The target is a transposase from Zooshikella ganghwensis, or possibly a single domain of it. Transposases are enzymes that move segments of DNA. The site is a largely helical surface, flanked by loops, where hydrophobic side chains lie beside polar and charged ones.

Target sequence: MINIKQLVNDEQCYQFIRQRRWPDGVSCPHCQSQQVEGNGNHQKQIARKRYRCLACHRGFDDLTLTIFSGHHQPLKVWILCLYLMGLNLSNQQIAQELDINKDDVQKMTSQLRESIWVRLFFNDPKALKYQLVTDFH

The starting design is a helical minibinder of 75 residues: NREEREEIFNALRTLAYIMGKKEIEALIEIFKRRGREKAAEYLRYFLEVVEKYPDDDSEEEAEEEFIENVEELEQ

A model of the two together, with the target as the first chain:
């Protein structure tokens, strides 16, 4: 039986986050410098890029200083959780669809409702022009 | 209400950045098999309006038609 997590490409999730987070190129979340070089990929989440700031010399990755960092659920699970909330699924239904613990879903949905980052980056329709049109062509 | 329908449309637009048409069609079938018919219908209406209004200039028309389709469903 196919799980909806199989419908989501990790690379596209990280590309989406990078595009929203850094539309003008990657900047250091600690000092805001754009003097940043690539530093490989996360060992376990290979679509998650790592960087080094050449100005302040700190390392960071695609999720540093977001609500998604430090949690055991991958980024695509967080994004799917958000969309299932938008489709009016309950925490129990979300847990069934994502095959994860209902208590974990409760914590995730609470964090997503509270997050200003989610509200600025995922729910601003004027800033998210027409990726679907491109995909249909 | 209208505000809720606008939020659903916006969520579906955001989903389309990480799912293409084939993936959304697969999600519709999964929801139908699970008995989540309302969620499946929102996705179906979304695909219809996006295909009808593919241009950047047509976003407001697509949203309005999506909202009208959902209102007719709820009658």
């Amino acid at each position: 039986m196919i799980n909806i997590k199989q419908l989501v490409n990790d690379e596209q999730c990280y590309q989406f986050i990078r595009q929203r987070r850094w539309p003008d190129g990657v900047s250091c979340p600690h000092c805001q410098s754009q003097q940043v070089e690539g530093n490989g990929n996360h060992q376990k989440q290979i679509a998650r890029k790592r960087y080094r700031c050449l100005a302040c010399h700190r390392g960071f990755d695609d999720l540093t200083l977001t609500i998604f960092s430090g949690h055991h659920q991958p980024l695509k699970v967080w994004i799917l959780c958000l969309y299932l909330m938008g489709l009016n699924l309950s925490n129990q239904q979300i847990a069934q669809e994502l095959d994860i613990n209902k208590d974990d879903v409760q914590k995730m949905t609470s964090q997503l409702r509270e997050s200003i980052w989610v509200r600025l980056f995922f729910n601003d329709p004027k800033a998210l022009k027409y990726q679907l049109v491109t995909d249909f062509h | 209400n209208r505000e809720e329908r606008e939020e659903i449309f916006n969520a579906l637009r955001t989903l389309a950045y990480i799912m293409g048409k084939k993936e959304i069609e697969a999600l519709i079938e999964i929801f139908k098999r699970r008995g989540r018919e309302k969620a499946a219908e929102y996705l179906r209406y979304f695909l219809e309006v996006v295909e009808k209004y593919p241009d950047d200039d047509s976003e407001e028309e697509a949203e309005e038609e999506f909202i009208e389709n959902v209102e007719e469903l709820e009658q």

All structures and binding effects described here are computed, not measured. Each candidate carries substitutions in the binder and is compared with its parent, the best design up to that point.

The first candidate changes aspartate 56 to glutamate, in a loop. The aspartate rests against the target's Tyr130 and hydrogen-bonds to it through its own backbone. The ranking is essentially unchanged, so the parent stays. Glutamate makes no lasting contact, which suggests that this loop contributes little.

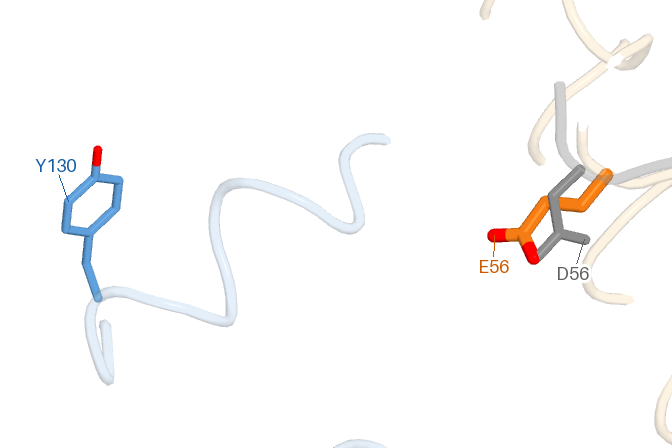
Aspartate 56 to glutamate near the target's Tyr130, with the old side chain gray, the new one orange and target residues blue. Each close-up shows one of several predicted models, with close polar atoms joined by dashes; the text follows the consensus of the predictions, so the two can differ.

Next, aspartate 56 to glutamate is paired with threonine 14 to glutamine. The threonine, in the first helix, lies against the target's Phe16, Tyr83 and Phe122, with a backbone hydrogen bond to Tyr83. This candidate also ranks level with the parent and is set aside. Glutamine keeps only Phe122 and the glutamate again has no partner, so the lost contacts appear dispensable at this stage.

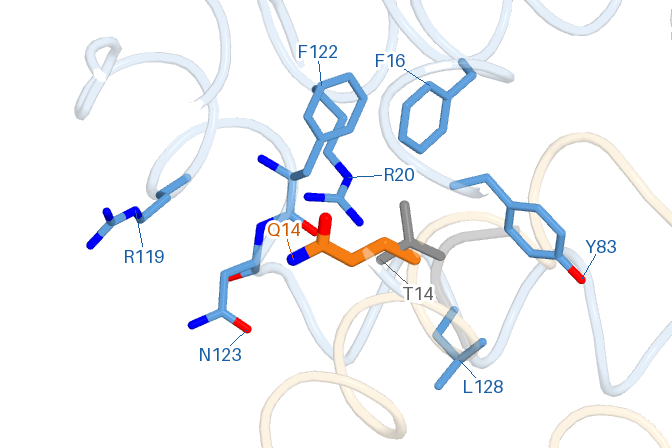
Threonine 14 to glutamine, with the target's Phe16, Tyr83 and Phe122.

Leucine 47 to methionine alters a third-helix residue with no stable target contact. Predicted binding stays about the same, and leucine is retained. Methionine, similarly hydrophobic but more flexible, does not engage the target either.

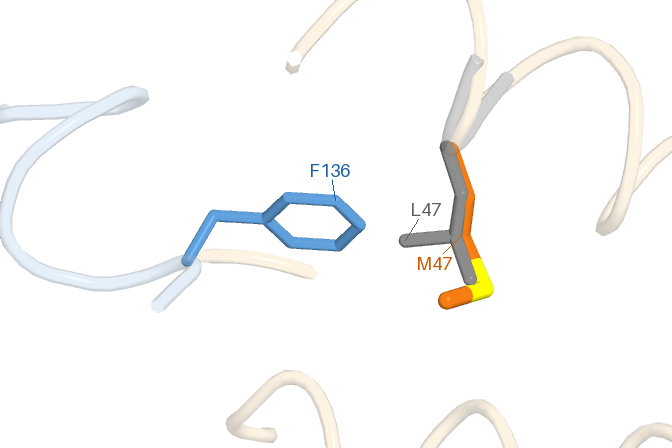
Leucine 47 to methionine, with the target's Phe136.

Alanine 11 to glutamate comes together with isoleucine 30 to methionine. The alanine grazes the target's Tyr83 and Gly86, while the isoleucine, in the second helix, meets the target's Ile4. The pair ranks far lower and is discarded. No reliable binding pose emerges. A long, charged side chain may not fit where alanine sat, but either substitution could be responsible.

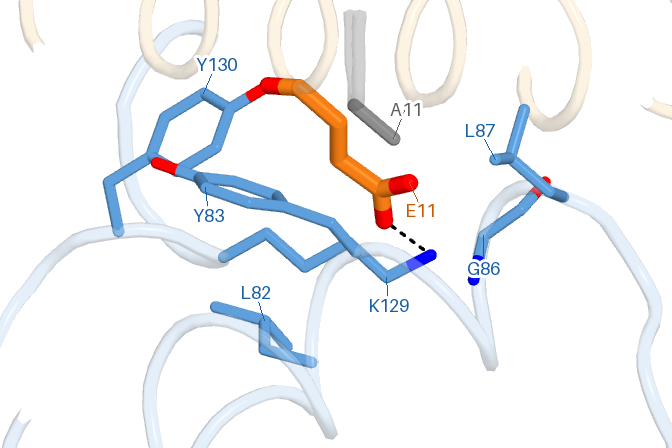
Alanine 11 to glutamate, with the target's Tyr83, Gly86 and Leu87.

Lysine 21 to glycine removes a second-helix side chain that has no persistent contact with the target. The candidate is predicted to bind far worse and is dropped. Its placement on the target becomes uncertain. Contacts do not explain this, although glycine's flexibility could destabilize the start of the helix.

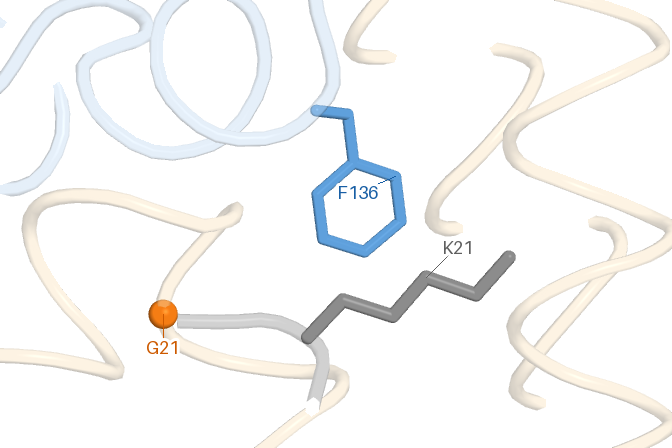
Lysine 21 to glycine, overlaid on the parent's pose, with the target's Phe136.

Back in the loop, aspartate 55 to isoleucine replaces a residue that only brushes the target's Tyr130. The ranking hardly moves, and the parent is kept. Isoleucine finds nothing to hold, again suggesting that the loop is peripheral.

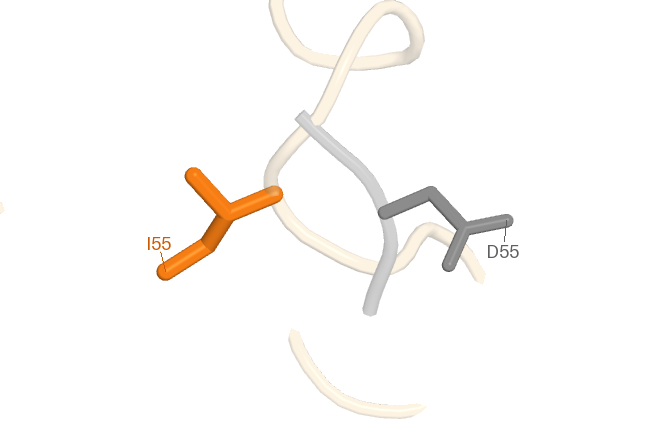
Aspartate 55 to isoleucine, with no target residue near enough to draw.

One candidate combines alanine 26 to tyrosine, arginine 34 to glutamate and valine 50 to leucine. On the target, the alanine touches Leu7, the arginine forms a salt bridge with Glu97, and the valine meets Leu132. The combination underperforms badly in silico and is rejected. It yields no dependable pose. Repulsion from Glu97 is plausible, as is crowding by the larger side chains, but their effects cannot be separated.

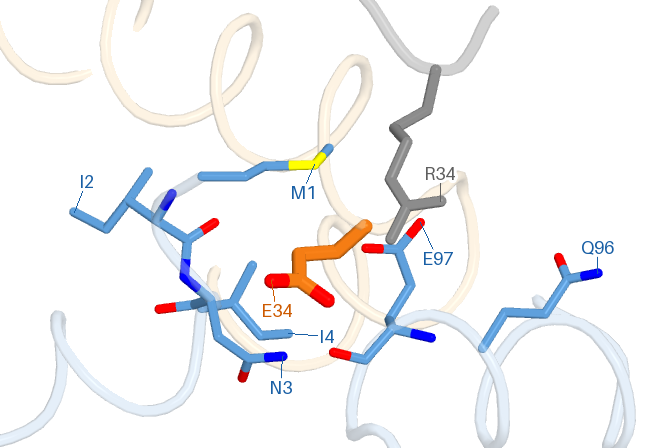
Arginine 34 to glutamate, overlaid on the parent's pose, with the target's Gln96 and Glu97.

Leucine 15 to methionine affects a first-helix residue that leans on the target's Tyr83 and makes a backbone hydrogen bond to it. This candidate ranks higher and becomes the parent. Methionine still lies against Tyr83, though the hydrogen bond is gone. Its unbranched, flexible chain may fit the aromatic ring more comfortably.

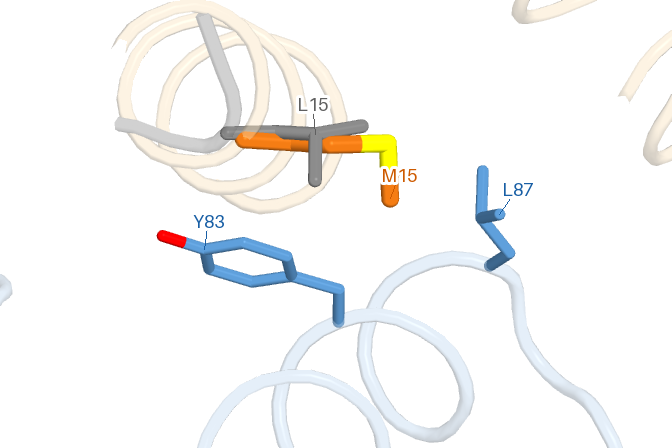
Leucine 15 to methionine, with the target's Tyr83 and Leu87.

Early in the same helix, glutamate 4 to arginine accompanies glutamate 7 to glutamine. Neither glutamate has a regular partner on the target. The result is expected to be a stronger binder, and both substitutions are carried forward. Arginine hydrogen-bonds to the target's Asn88, glutamine makes no settled contact, and the binder's Arg33 leaves the target's Met1. The new bond or the reduced negative charge could account for the gain.

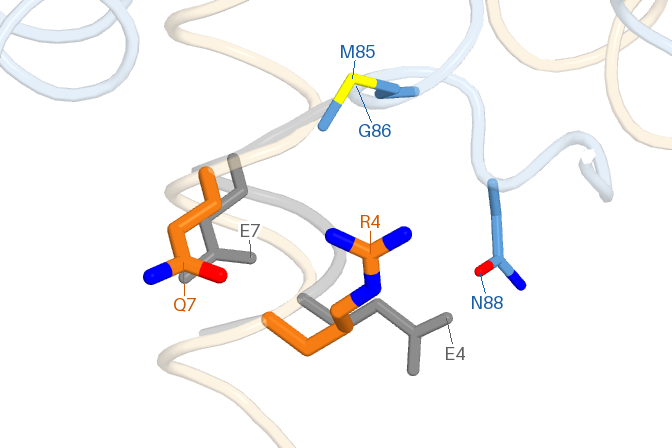
Glutamate 4 to arginine and glutamate 7 to glutamine, with the target's Met85, Gly86 and Asn88.

Arginine 13 to tryptophan replaces a side chain that by now just skims the target's Pro125. It ranks worse, so arginine stays. Tryptophan finds no stable contact, and the binder's Thr14 shifts from the target's Phe121 to Phe122, which the binder's Ala11 releases. A bulky ring without a partner may simply disturb the helix's seating.

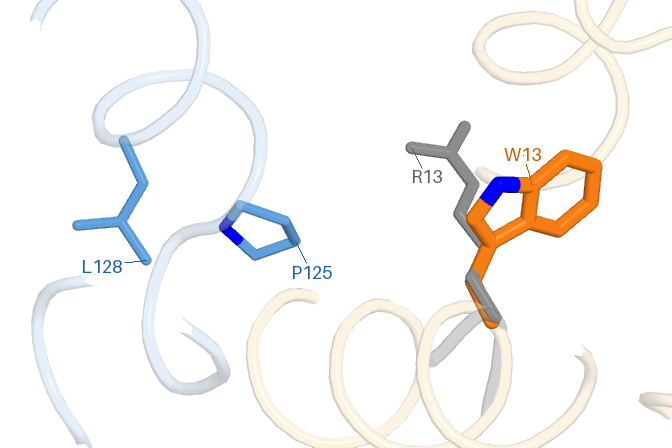
Arginine 13 to tryptophan, with the target's Pro125 and Leu128.

Arginine 34 to isoleucine is tested alone. The arginine lies along the target's Gln96 and Glu97, forming a salt bridge with the latter. The candidate ranks much lower and is not kept. Isoleucine scarcely reaches Glu97, and the binder's Glu23, Ala26 and Ile30 lose their hold on the target's Leu7 and Ile4. A short, branched side chain here seems to loosen much of the second helix.

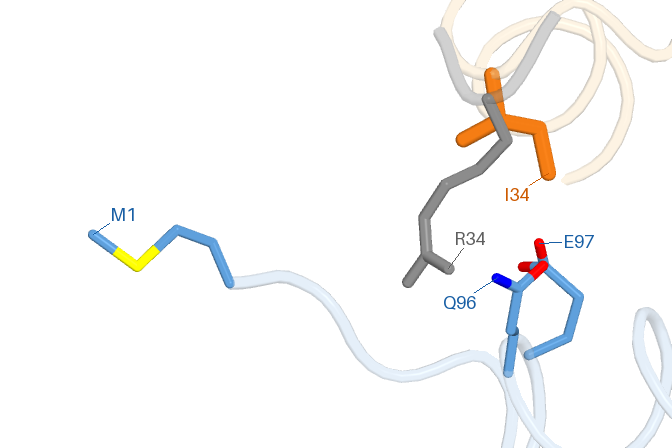
Arginine 34 to isoleucine, with the target's Met1, Gln96 and Glu97.

Threonine 14 to phenylalanine revisits a residue that now sits against the target's Phe16 and Phe121 and hydrogen-bonds to the Phe121 backbone. This is expected to be a weaker binder, and threonine remains. The ring keeps both neighbours and adds the target's Ile79 and Leu82, but the hydrogen bond disappears. Since glutamine was tolerated earlier, the site may prefer a polar group or less bulk, despite its hydrophobic lining.

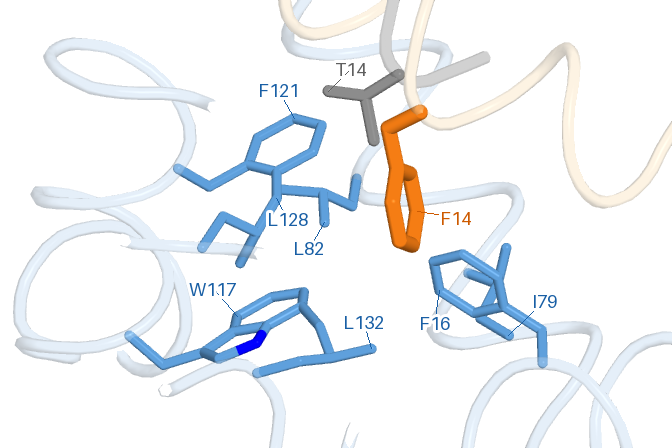
Threonine 14 to phenylalanine, with the target's Phe16, Ile79, Leu82 and Phe121.

Glutamate 23 to lysine reverses a second-helix charge beside the target's Leu7. The candidate underperforms in silico and is passed over. Lysine keeps that contact and hydrogen-bonds to the Leu7 backbone. However, the binder's Arg34 moves toward the target's Met1 and Ile2, while its Ala26 loses Leu7 and its Thr14 loses Phe121. The rearrangement may cost more than the new bond provides.

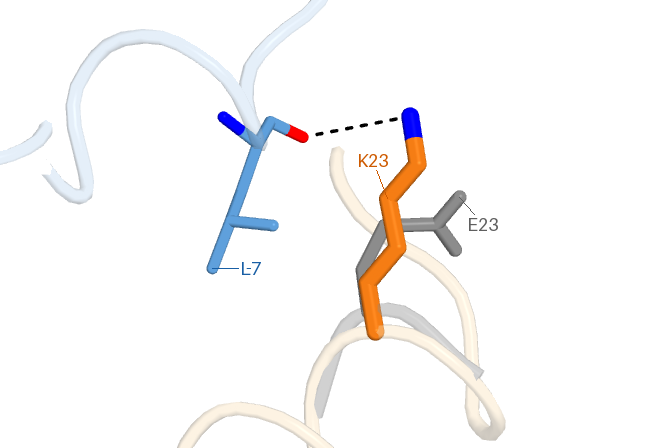
Glutamate 23 to lysine, with the target's Leu7.

Leucine 47 to isoleucine returns to a position still without a firm target contact. It ranks better and is adopted. Isoleucine makes no such contact either, so the interface offers no explanation. Because methionine made no difference, the particular shape of isoleucine may suit the binder's own packing.

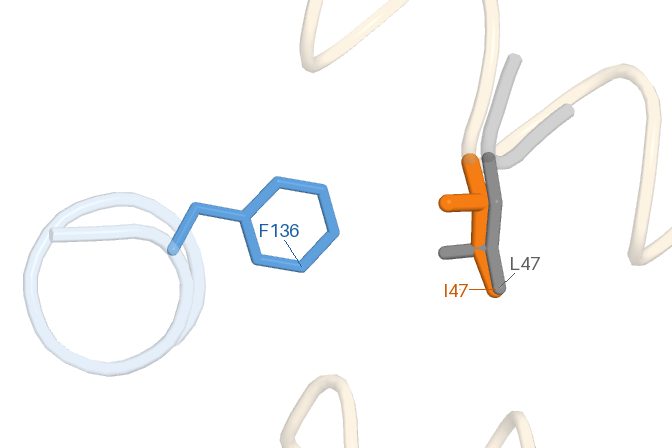
Leucine 47 to isoleucine, with the target's Phe136.

Isoleucine 8 to threonine, isoleucine 24 to leucine and leucine 27 to histidine arrive together. The binder's Ile8 lightly touches the target's Gly86 and Asn88, its Ile24 has no consistent partner, and its Leu27 nestles among the target's Ile4, Leu7 and Tyr83. The trio is predicted to bind better and forms the new parent. Threonine hydrogen-bonds to the Gly86 backbone, and the new leucine grazes Tyr83. Histidine keeps the old packing while hydrogen-bonding to Tyr83 and the Ile4 backbone. These bonds may outweigh losses elsewhere, including the binder's Arg4 bond to Asn88, but no single substitution can be credited.

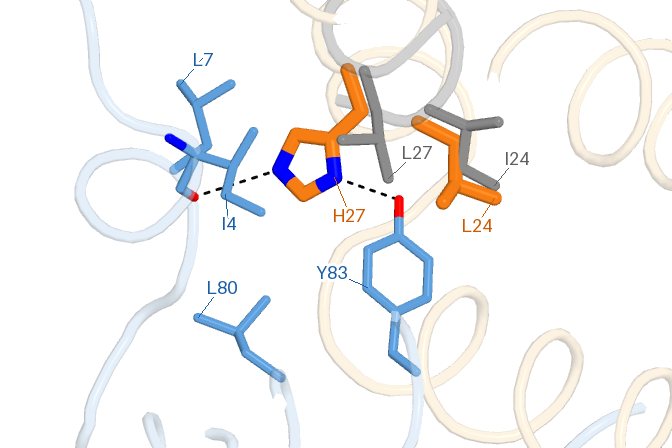
Leucine 27 to histidine and isoleucine 24 to leucine, with the target's Ile4, Leu7, Leu80 and Tyr83.

Tyrosine 17 to glutamate replaces a first-helix ring that contacts the target's Phe16 and Gln131 and hydrogen-bonds to its Gln19. The candidate outperforms the parent in silico and takes its place. Glutamate forms a salt bridge with the target's Arg20, while the binder's Arg4 and Tyr42 gain hydrogen bonds to the target's Asn88. A complementary charge probably suits this edge better than a ring.

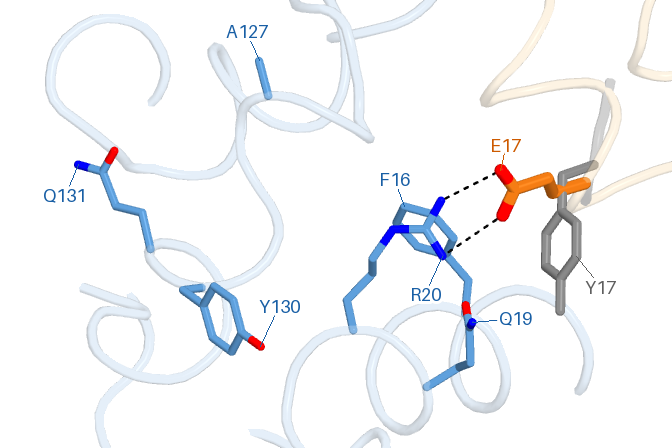
Tyrosine 17 to glutamate, with the target's Phe16, Gln19, Arg20 and Gln131.

Arginine 34 to tyrosine exchanges a residue that now touches the target's Met1, hydrogen-bonds to its Gln96 backbone and pairs with its Glu97. The two designs rank about equally, and arginine is retained. Tyrosine keeps only Met1, so the salt bridge appears replaceable. Given the result with isoleucine, reach or a polar tip may matter more than positive charge.

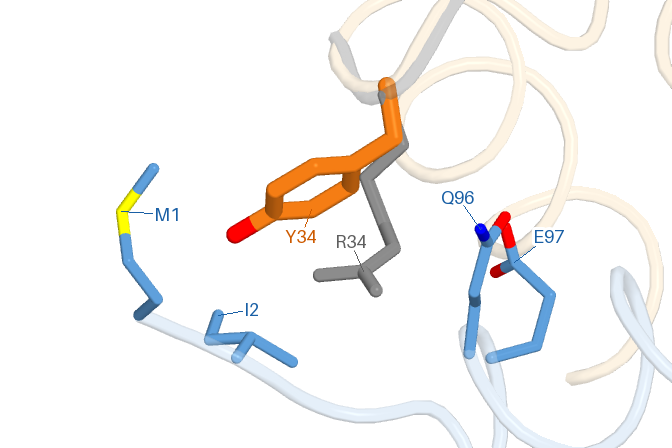
Arginine 34 to tyrosine, with the target's Met1, Gln96 and Glu97.

Histidine 27 to phenylalanine swaps the ring that sits among the target's Ile4, Leu7 and Tyr83 and hydrogen-bonds to that tyrosine. Predicted binding is much worse, so histidine stays. Phenylalanine keeps those neighbours and adds the target's Leu80, but cannot make the hydrogen bond, and the binder's Phe31 loses Tyr83. Leucine served here earlier without that bond, so the larger ring may contribute to the penalty alongside the lost polarity.

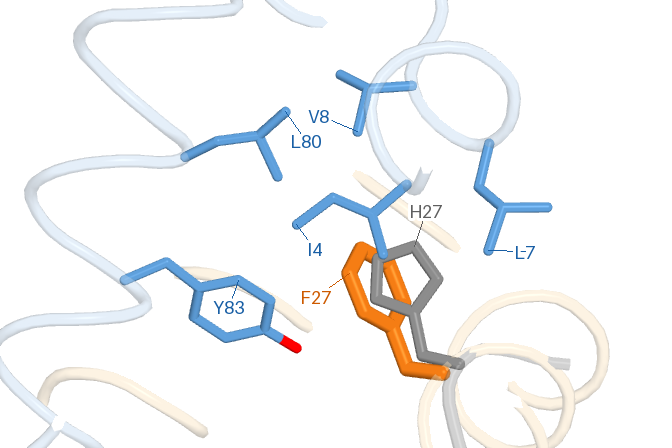
Histidine 27 to phenylalanine, with the target's Ile4, Leu7, Leu80 and Tyr83.

Threonine 8 to glutamate is combined with leucine 43 to valine. The threonine hydrogen-bonds to the target's Gly86 backbone, and the leucine, in the third helix, rests on the target's Leu87. The ranking shows no real change, and the parent stands. Glutamate bonds to the target's Asn88 as the binder's Tyr42 lets go of it, while valine leaves Leu87 and just reaches Tyr83. Gains and losses may roughly cancel.

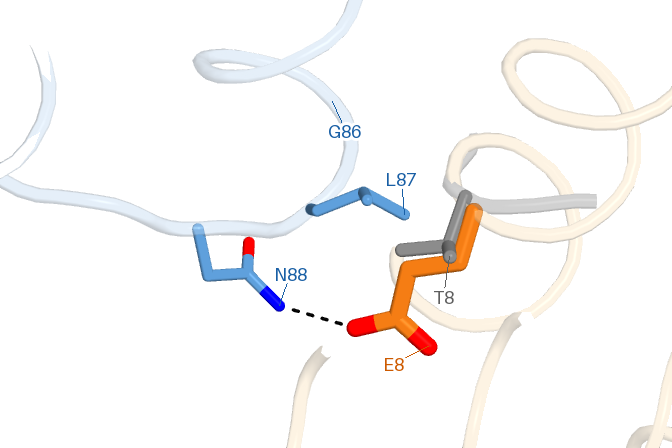
Threonine 8 to glutamate, with the target's Gly86, Leu87 and Asn88.

The best design overall is therefore the parent obtained with tyrosine 17 to glutamate. It differs from the start by Arg4, Gln7, Thr8, Met15, Glu17, Leu24, His27 and Ile47, ranks far higher, and has a confidently predicted interface.

Final sequence: NRERREQTFNALRTMAEIMGKKELEAHIEIFKRRGREKAAEYLRYFIEVVEKYPDDDSEEEAEEEFIENVEELEQ

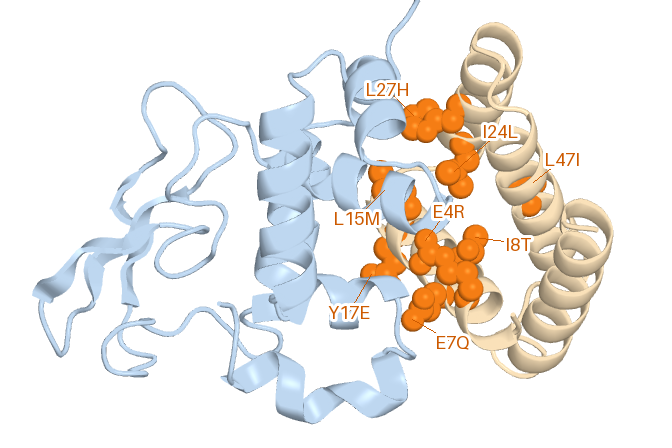
The final complex, with the target pale blue, the binder pale orange and side chains that differ from the start as orange spheres.

For this target, the predictions favor a hydrophobic center with well-placed polar groups. The binder's Leu12, Met15 and Phe31 gather around the target's Tyr83, and its Leu12, Phe31, Ala39, Tyr42 and Leu43 cover Leu87. Its Ala11, Thr14 and Ile18 meet the target's Phe121, the latter two also touching Phe16, while its Ile30 rests on Ile2 and Ile4. Within this center, the preferred binder residues are flexible methionine at 15, small, polar threonine at 14, and histidine at 27, which both packs and hydrogen-bonds to the target's Tyr83.

Around the rim, the favored design offers hydrogen bonds from binder positions 4, 8 and 42 to the target's stretch from Met85 to Asn88. It places an acid at 17 opposite the target's Arg20, and arginines at 13 and 36 opposite its Asp124 and Glu97. Position 34 seems to need a long, polar-tipped side chain. Away from the interface, isoleucine is preferred at 47.

The predictions argue against tryptophan at binder position 13, phenylalanine at 14 or 27, glycine at 21, lysine at 23 and isoleucine at 34. Glutamate at 11 or 34 is suspect, though each is tested only alongside other substitutions. Here, a larger hydrophobic side chain that touches more of the target is no guarantee of better predicted binding.